# Reshaping a nanobody against a bacterial nucleotidyltransferase-domain protein

The target is a polymerase beta nucleotidyltransferase domain-containing protein from Bacteria.

Target sequence: MSDLKQKLQTAAPIVFEQTPVLFAYLYGSHVKGLSHPFSDLDVAIFVEGLDTKACLDLELSLALRIDENLDHVVQSEVRVLNHLPLVVKGRILGEAQLIFSRAEDKRIEFETQVRKAYFDFLPVIHQYQNTYREKALSV

Starting nanobody, numbered sequentially along the chain: QVQLQESGGGLVQPGGSLRLSCAASGTSIRLLTWGWYRQAPGKERELVASINFLGRTTYAESVEGRFTISRDNVKNTLYLQMNSLKPEDTAMYYCRDEGRPSWGQGTQVTVSS

This is the structural model for those sequences.
Amino acid sequence: MSDLKQKLQTAAPIVFEQTPVLFAYLYGSHVKGLSHPFSDLDVAIFVEGLDTKACLDLELSLALRIDENLDHVVQSEVRVLNHLPLVVKGRILGEAQLIFSRAEDKRIEFETQVRKAYFDFLPVIHQYQNTYREKALSV
Amino acid sequence: QVQLQESGGGLVQPGGSLRLSCAASGTSIRLLTWGWYRQAPGKERELVASINFLGRTTYAESVEGRFTISRDNVKNTLYLQMNSLKPEDTAMYYCRDEGRPSWGQGTQVTVSS
Repeated sequence: MSDLKQKLQTAAPIVFEQTPVLFAYLYGSHVKGLSHPFSDLDVAIFVEGLDTKACLDLELSLALRIDENLDHVVQSEVRVLNHLPLVVKGRILGEAQLIFSRAEDKRIEFETQVRKAYFDFLPVIHQYQNTYREKALSV
Repeated sequence: QVQLQESGGGLVQPGGSLRLSCAASGTSIRLLTWGWYRQAPGKERELVASINFLGRTTYAESVEGRFTISRDNVKNTLYLQMNSLKPEDTAMYYCRDEGRPSWGQGTQVTVSS
């Protein structure tokens, strides 16, 4: 797992530097040490303003590019972060490891904004979970 | 799957012109950085021309002013316009996604009188 992460970090300039990607993270089971032989390699990217179709095309193209640079030992899944729900962004950033950045000022701004919003939202999530647990117990 | 189809090579006299094409599927000509490379018999592959995702181009010194890289984002196709061809331009020409290690089959360009 750390060997695969190291290989990805070494390949990251080749994969990302000449693309619309501003910064990228590794997350998911490979970061948490929960990977299986068939676990996907989960990569999150932040891009310069692209429409939905361009984002999808980039996600697919970069997944194939990553897999080839890693000799197809895993299958990669690439997700654009830009328009994901706050809860998803917050979860990803909570476990993410940075693997590429060409725009550190924008990365810091993004992470700061998501973390501030996610911490403000956490009490609401906990109230929702507590209401659900209370309903399940009152049955 | 990425599929690249180079075409447009052939036999041409010195001073002539050719236009190479690289039709791509499973990848994006618009969103990524692409290059044309060539390899003459017994020589290393060399970068001939490059176009990045912003549309900026670079050229090998040996072809600058004679060759032009371009793309058609609607057709998802990369081009190399080669003018004022010389015998030393004789080579197998390849298009390549700069972020992938793989190579296609290429298209042969032969400049001979």

All structures here, and every rise, fall or lack of change in binding, are computed estimates, not measurements.

## 1. p.Gly26Leu and p.Leu32Gln

Both mutations fall in CDR1 of the starting nanobody. Gly26 only grazes the target's Ser61 and Leu64, while Leu32 packs against Thr19, in a target loop, and Arg65, on a target helix. The first mutation adds a bulky nonpolar side chain; the second replaces one with a polar amide.

The double mutant is less likely to bind, by the model, so the starting nanobody remains the best design so far. The model no longer places the binder with confidence, so there are no new contacts to read. Losing the nonpolar side chain at 32 may contribute, but the pair can't be separated.

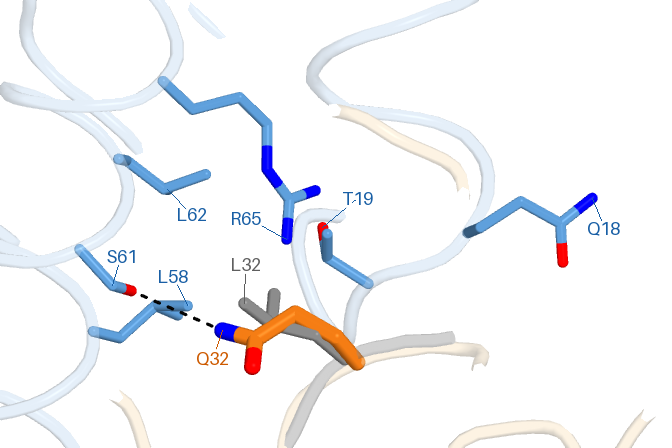
Close-up of p.Leu32Gln with target residues Thr19 and Arg65 among those drawn; the old side chain is gray, the new one orange and the target blue. In every panel, a dashed line is a polar contact in that particular model; some don't hold up in repeat predictions, and the text doesn't count them.

## 2. p.Ser28Thr

Ser28, also in CDR1, lightly touches the target's helical Ser61. Threonine keeps the hydroxyl and adds a methyl group.

Predicted affinity is essentially unchanged, and the mutation is not carried forward. Thr28 makes the same light contact with Ser61, which fits so small a change in chemistry.

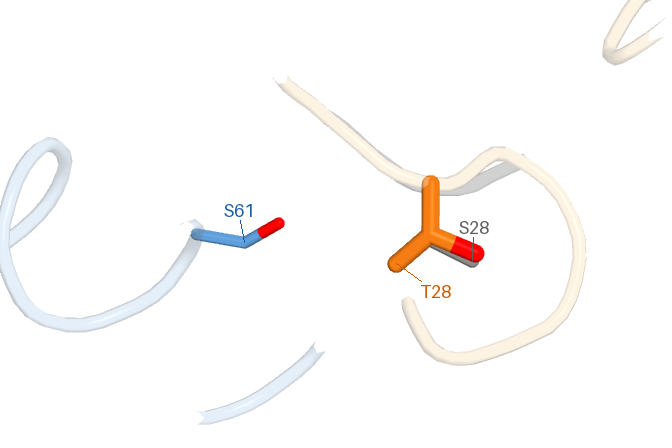
Close-up of p.Ser28Thr beside the target's Ser61.

## 3. p.Thr33Asn and p.Asn52Thr

Thr33 in CDR1 packs on the target's loop residue Gln18, and its side chain hydrogen-bonds to the backbone there. Asn52 in CDR2 brushes the same glutamine. The two mutations put an amide at 33 and a hydroxyl at 52.

This design is expected to reduce affinity sharply, and the starting nanobody stays in place. The predicted complex loses its definition, leaving no reliable contacts for either new residue. Both mutations alter the polar surface facing Gln18, a plausible source of trouble, though neither can be blamed alone.

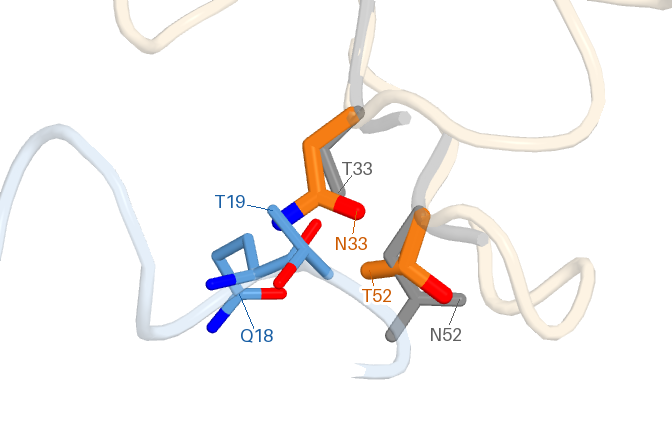
Close-up of p.Thr33Asn and p.Asn52Thr, with the variant laid onto the earlier design's pose, near the target's Gln18 and Thr19.

## 4. p.Thr33Ser and p.Pro101Ser

Thr33 again starts with its side-chain hydrogen bond to the Gln18 backbone and its packing on that residue. Pro101, in CDR3, packs on the target's Glu68, on a helix. Serine at 33 retains the hydroxyl but drops a methyl group; serine at 101 exchanges a nonpolar ring for a small polar side chain.

By the model, this pair is less likely to bind, and neither mutation is kept. Once more the binder has no dependable placement. Both mutations trim nonpolar surface, which may be the cost, but the design doesn't show which matters more.

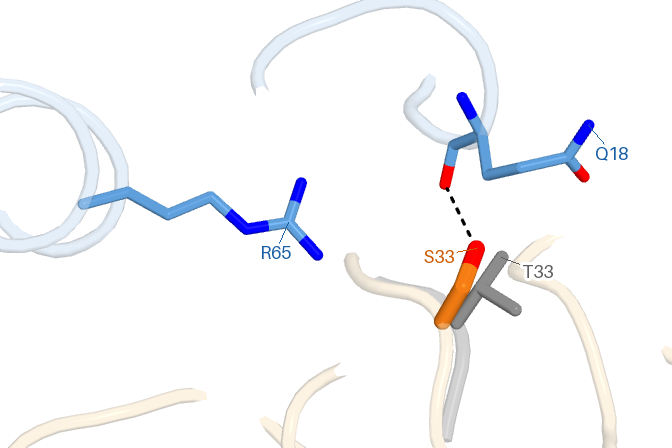
Close-up of p.Thr33Ser, with the target's Gln18 and Arg65 drawn.

## 5. p.Arg100Trp

Arg100 in CDR3 packs on the target's Arg65 and Glu68 and forms a salt bridge with Glu68. Tryptophan removes the positive charge and offers a large aromatic surface.

The predicted effect is neutral, and the best design so far still has Arg100. Trp100 packs on Leu64 as well as Arg65 and Glu68, but the salt bridge is gone, as are both hydrogen bonds from the binder's Ser102 to Glu68. Added nonpolar contact probably offsets the lost polar ones.

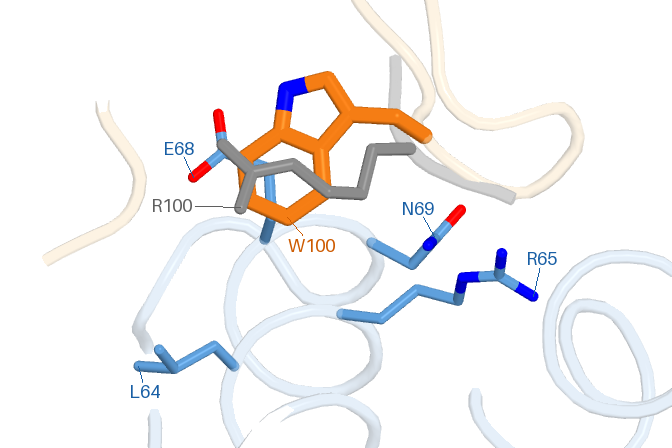
Close-up of p.Arg100Trp, with the target's Leu64, Arg65, Glu68 and Asn69 drawn.

## 6. p.Ser28Thr and p.Phe53Tyr

The mutation at 28 returns, now with a partner. Ser28 still only skims the target's Ser61. Phe53, in CDR2, packs on the target loop formed by Gln18, Thr19 and Pro20. Tyrosine keeps the aromatic ring and adds a hydroxyl.

This design is much more likely to bind, by the model. Both mutations are carried forward in the new best design so far. Tyr53 retains all three packing contacts and gains a hydrogen bond to the target's Arg102, while the backbone of Thr28 now hydrogen-bonds to Ser61. Since p.Ser28Thr alone made little difference, the new hydroxyl at 53 is the likelier source of the gain, though the two may work together.

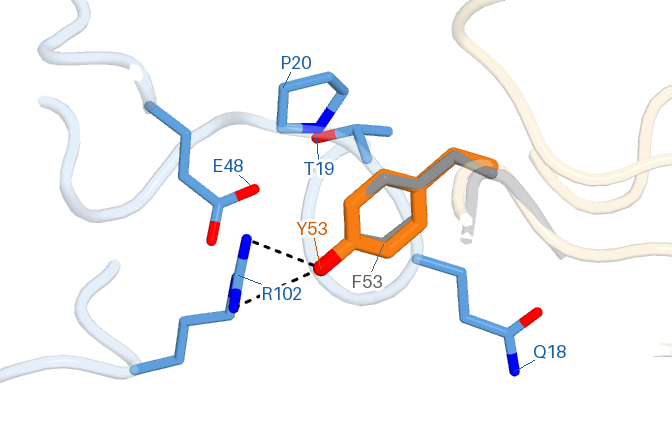
Close-up of p.Phe53Tyr against the target's Gln18, Thr19, Pro20, Glu48 and Arg102.

## 7. p.Thr27Asp and p.Thr33Gly

Thr27 in CDR1 lies at the edge of the interface, just touching the target's Ser61. Thr33 packs on Gln18 and hydrogen-bonds to its backbone. The mutations introduce a negative charge at 27 and remove the side chain at 33.

A large loss of affinity is expected, and both mutations are dropped. The model finds no convincing arrangement of the complex. Glycine cannot supply the side-chain hydrogen bond that threonine made, a likely part of the loss, but the new charge at 27 may also matter.

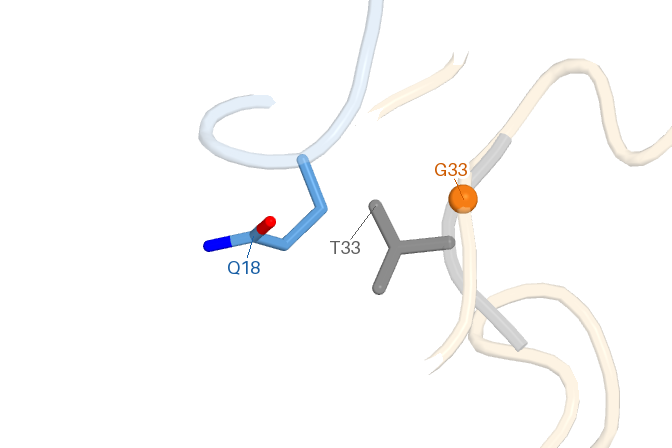
Close-up of p.Thr33Gly beside the target's Gln18.

## 8. p.Pro101Ser

Here the proline mutation is tested alone. In the best design so far, Pro101 of CDR3 packs on the target's helical Glu68 and Asn69.

The variant is far less likely to bind, by the model, and Pro101 stays. The backbone of Ser101 hydrogen-bonds to Glu68, and Tyr53 gains a side-chain hydrogen bond to the backbone of Thr19, yet these do not rescue the prediction. Loss of the proline's nonpolar packing is a reasonable explanation, although the contacts alone hardly account for so large a drop.

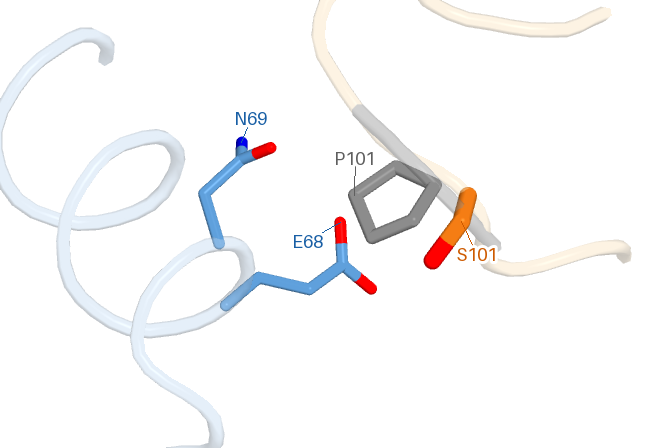
Close-up of p.Pro101Ser with the target's Glu68 and Asn69.

## 9. p.Thr33His

Thr33 still packs on the target's Gln18 and bonds to its backbone. Histidine replaces this small side chain with a larger aromatic ring that can also take part in polar contacts.

The mutation is expected to enhance affinity, and His33 enters the best design so far. It packs on Gln18 without the old hydrogen bond. Nearby, Asn52 now packs on and hydrogen-bonds to Gln18, and Tyr53 gains a hydrogen bond to the target's Glu48. These neighboring contacts may more than repay the one lost at 33.

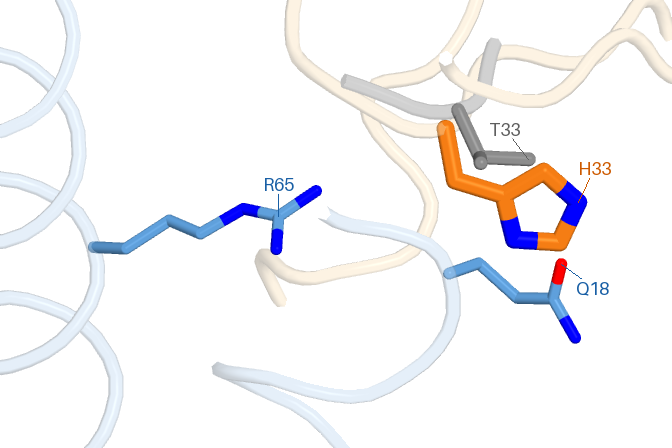
Close-up of p.Thr33His, with the target's Gln18 and Arg65 drawn.

## 10. p.Leu31Ala

Leu31 in CDR1 packs on Ala54 and Leu58, on a target helix. Alanine is also nonpolar but much smaller.

By the model, binding becomes far less likely, and Leu31 is retained. The predicted pose is too uncertain to assign contacts to Ala31. The lost nonpolar bulk is the probable reason, since this is the only change.

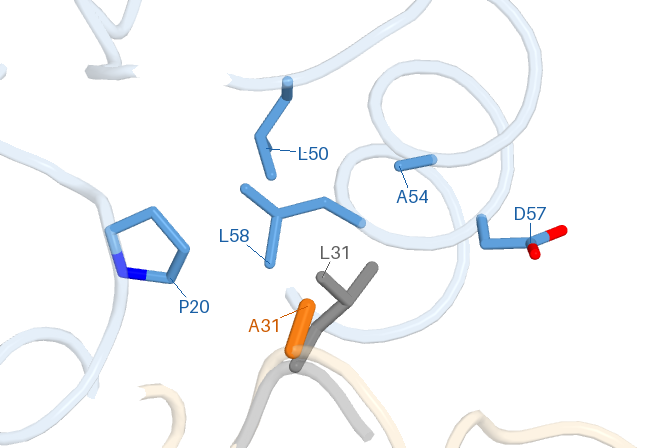
Close-up of p.Leu31Ala, with target residues including Ala54, Asp57 and Leu58.

## 11. p.Thr28Tyr and p.Leu31Asn

Thr28 lightly touches the target's Ser61, and Leu31 packs on Ala54 and Leu58. This pair places a large aromatic residue at 28 and a polar amide at 31.

The result is a predicted drop in affinity, so neither mutation is carried forward. Tyr28 packs on the target's Asp57 and Leu60, and its backbone hydrogen-bonds to Ser61. Thr27 also bonds to Ser61. Asn31, however, now packs on Pro20 instead of the helix, Leu32 loses its packing on Thr19, and the binder's Arg30 packs on Ala54 but sits close to the like-charged Lys53 of the target. Replacing a nonpolar side chain with a polar one at 31 may outweigh the new contacts.

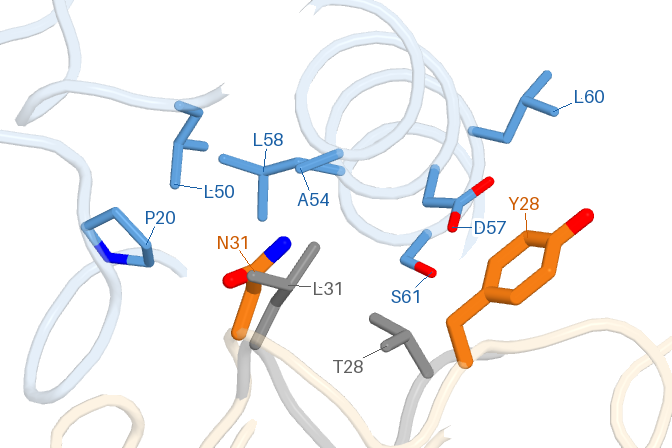
Close-up of p.Leu31Asn and p.Thr28Tyr, with target residues including Pro20, Ala54, Asp57, Leu58 and Ser61.

## 12. p.Gly26Asp and p.Leu31Val

Gly26 grazes Ser61 and Leu64 of the target, while Leu31 packs on Ala54 and Leu58. Aspartate brings a negative charge to 26; valine keeps 31 nonpolar but shortens it.

This design is less likely to bind, by the model, and the best design so far is unchanged. Asp26 packs on Leu64, and Val31 keeps Leu58 but loses Ala54. Thr27 gains a hydrogen bond to Ser61, Thr28 packs on Asp57 and Asp97 packs on Arg65, while Leu32 and Tyr53 lose packing on Thr19 and Glu48 respectively. The smaller side chain at 31 may weaken the nonpolar contact, but the charge at 26 is not ruled out.

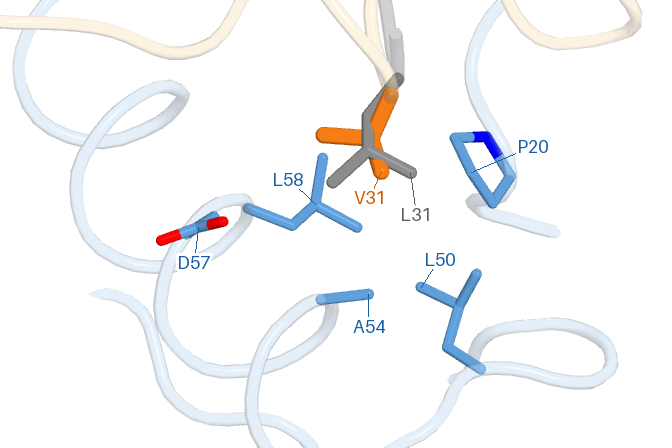
Close-up of p.Leu31Val, with target residues including Ala54, Asp57 and Leu58.

## 13. p.Tyr53Val and p.Gly99Asn

Tyr53 in CDR2 now packs on the target's Gln18, Thr19, Pro20 and Glu48 and hydrogen-bonds to Glu48 and Arg102. Gly99 in CDR3 uses its backbone to hydrogen-bond to the target's Asn69. Valine lacks both ring and hydroxyl; asparagine adds a side chain where there was none.

Affinity is expected to fall steeply, and both original residues stay. No trustworthy pose emerges. Valine cannot reproduce tyrosine's hydrogen bonds, which probably hurts, but the contribution of Asn99 remains unknown.

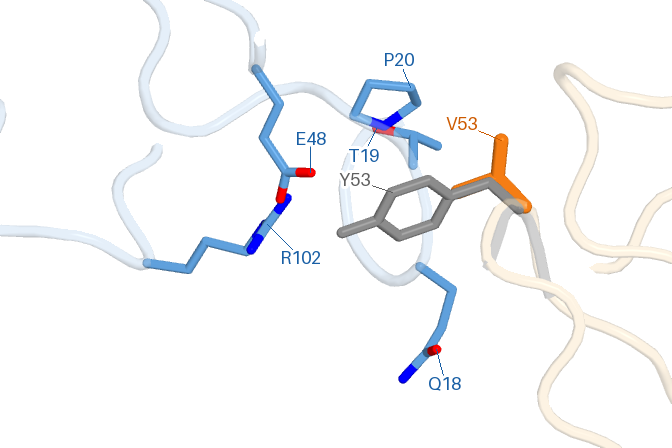
Close-up of p.Tyr53Val, with the variant laid onto the earlier design's pose, near the target's Gln18, Thr19, Pro20, Glu48 and Arg102.

## 14. p.Asp97Tyr and p.Arg100Lys

Both residues are in CDR3 and carry charges matched to the target: Asp97 forms a salt bridge with Arg65, and Arg100 forms one with Glu68 while packing on both. Tyrosine removes the negative charge at 97, whereas lysine preserves the positive charge at 100.

The model judges this pair much less likely to bind, and it is set aside. The complex is poorly defined, so the fate of each contact is unclear. Loss of the charge facing Arg65 is a plausible cause, though the mutations are not separated.

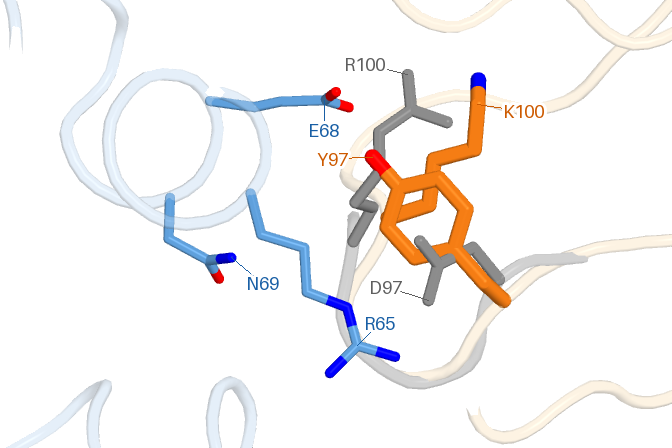
Close-up of p.Arg100Lys and p.Asp97Tyr, with the variant laid onto the earlier design's pose, near the target's Arg65, Glu68 and Asn69.

## 15. p.Tyr53Lys

Tyr53 is mutated alone, starting from the same packing on Gln18, Thr19, Pro20 and Glu48 and the same hydrogen bonds to Glu48 and Arg102. Lysine exchanges the aromatic ring for a flexible, positively charged chain.

A severe loss of affinity is predicted, and Tyr53 is kept. The model cannot settle the binder against the target. Lysine gives up the aromatic surface, and its charge is poorly suited to a position beside Arg102, even with Glu48 nearby.

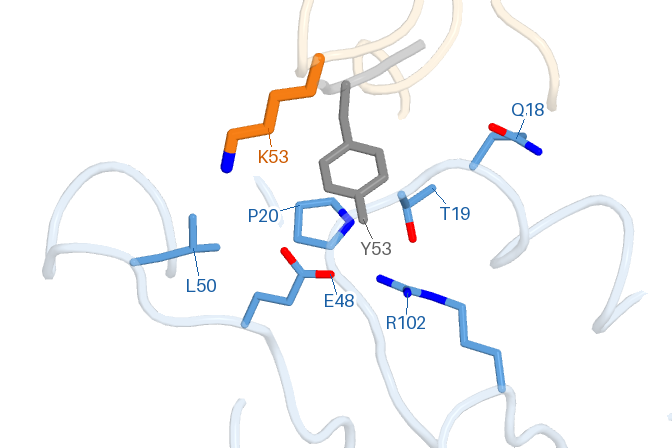
Close-up of p.Tyr53Lys, with the variant laid onto the earlier design's pose, near target residues including Gln18, Pro20, Glu48 and Arg102.

## 16. p.Asn52Gln and p.Asp97Ser

Asn52 in CDR2 packs on and hydrogen-bonds to the target's Gln18. Asp97 in CDR3 holds its salt bridge with Arg65. Glutamine has the same amide on a longer chain; serine is polar but uncharged.

This combination is far less likely to bind, by the model, and is not carried forward. The contacts cannot be followed because the predicted placement is unreliable. Serine cannot replace the salt bridge, but the longer side chain at 52 may be at fault too.

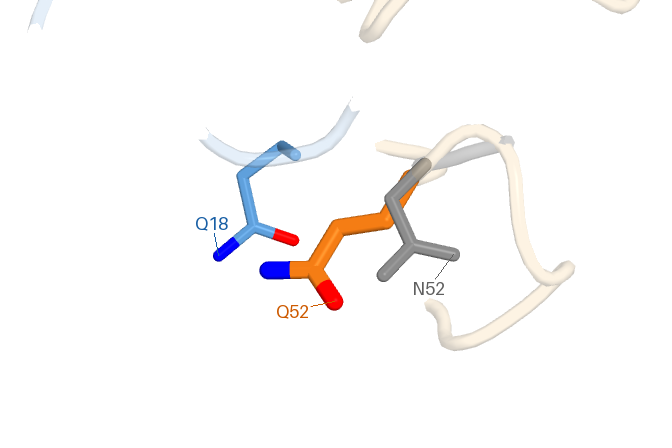
Close-up of p.Asn52Gln, with the variant laid onto the earlier design's pose, beside the target's Gln18.

## 17. p.Arg30Asn and p.Ser102Gly

Arg30 in CDR1 barely reaches the target's Ala54. Ser102 in CDR3 hydrogen-bonds to Glu68 through both its backbone and its side chain. The mutations remove a positive charge at 30 and a hydroxyl-bearing side chain at 102.

The pair is expected to reduce affinity, and the best design so far stands. Neither new residue keeps a lasting contact with the target, and Asn52 and Tyr53 lose packing on Gln18 and Glu48. The missing bonds to Glu68 offer a likely reason, without excluding an effect from position 30.

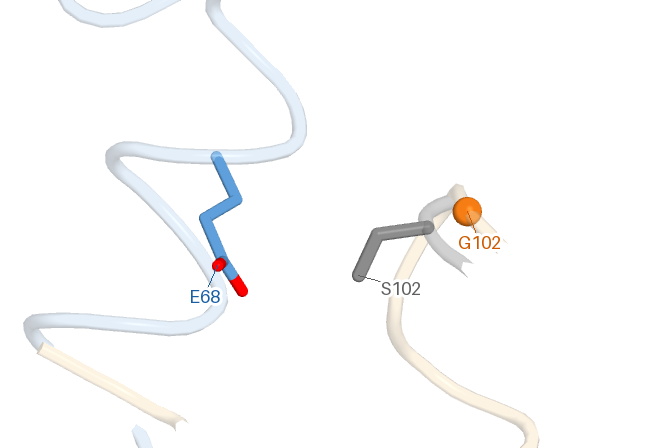
Close-up of p.Ser102Gly beside the target's Glu68.

## 18. p.Thr57Ile and p.Glu98Leu

Thr57 in CDR2 has no lasting contact with the target. Glu98 in CDR3 only skims Ile14 and Arg65. Both mutations replace polar side chains with nonpolar ones, removing a negative charge at 98.

The double mutant is more likely to bind, by the model, and both mutations are carried forward. Ile57 still makes no steady contact, and Leu98 merely touches Ile14. The contacts do not explain the gain, nor do they show which mutation provides it.

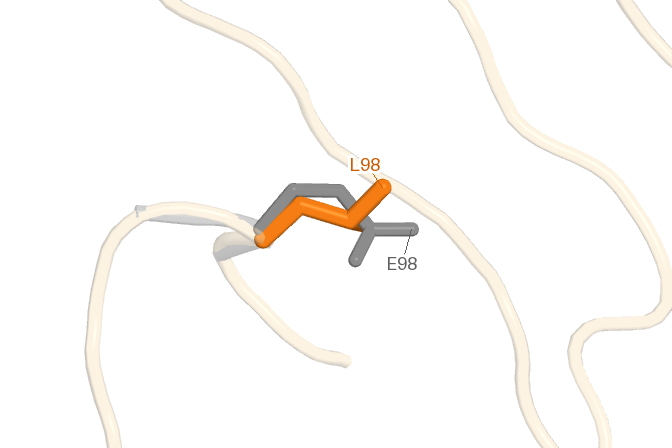
Close-up of p.Glu98Leu, with no target residue close enough to be drawn.

## The final design

The last design is the overall best, and the model considers it far more likely to bind than the starting nanobody. It carries p.Ser28Thr, p.Thr33His, p.Phe53Tyr, p.Thr57Ile and p.Glu98Leu.

Final sequence: QVQLQESGGGLVQPGGSLRLSCAASGTTIRLLHWGWYRQAPGKERELVASINYLGRITYAESVEGRFTISRDNVKNTLYLQMNSLKPEDTAMYYCRDLGRPSWGQGTQVTVSS

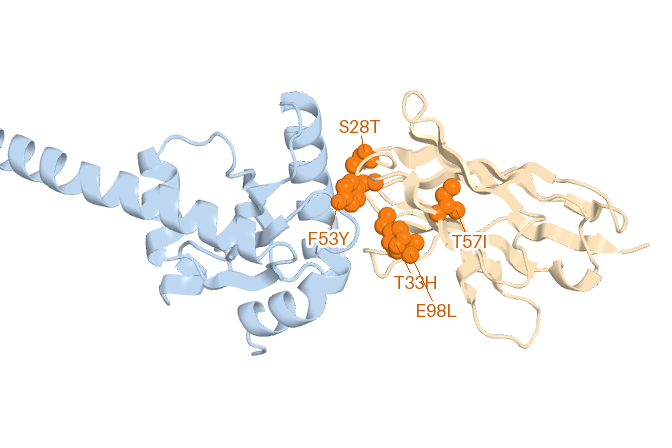
The whole final complex, with the target pale blue, the binder pale orange and the side chains that differ from the start shown as orange spheres.

## What this target wants from a binder

The predictions favor tyrosine at binder position 53, where an aromatic ring packs on the target's Gln18–Pro20 loop and a hydroxyl can serve polar contacts with Glu48 and Arg102. Lysine fails there on its own; valine also does poorly, though only alongside another mutation.

Position 31 wants a full-sized nonpolar side chain against Ala54 and Leu58. Alanine alone is strongly disfavored, and the pairs containing valine or asparagine also lose ground. Leucine at 32 looks worth keeping for similar reasons, on thinner evidence. At 33, histidine is favored; asparagine, serine and glycine appear only in losing pairs.

In CDR3, proline at 101 is strongly preferred over serine. Keeping aspartate at 97 to face Arg65 is prudent, since both pairs that remove it fare badly. Arginine at 100 suits Glu68, but tryptophan matched it in the starting design, so the charge is not strictly required. Asn52, Gly99 and Ser102 also make useful predicted contacts, though their mutations were never tested alone.

What to avoid, then, is shrinking Leu31, replacing Pro101 with serine, or giving up the tyrosine at 53. The benefit of Ile57 and Leu98 together is best treated as a prediction still lacking an explanation.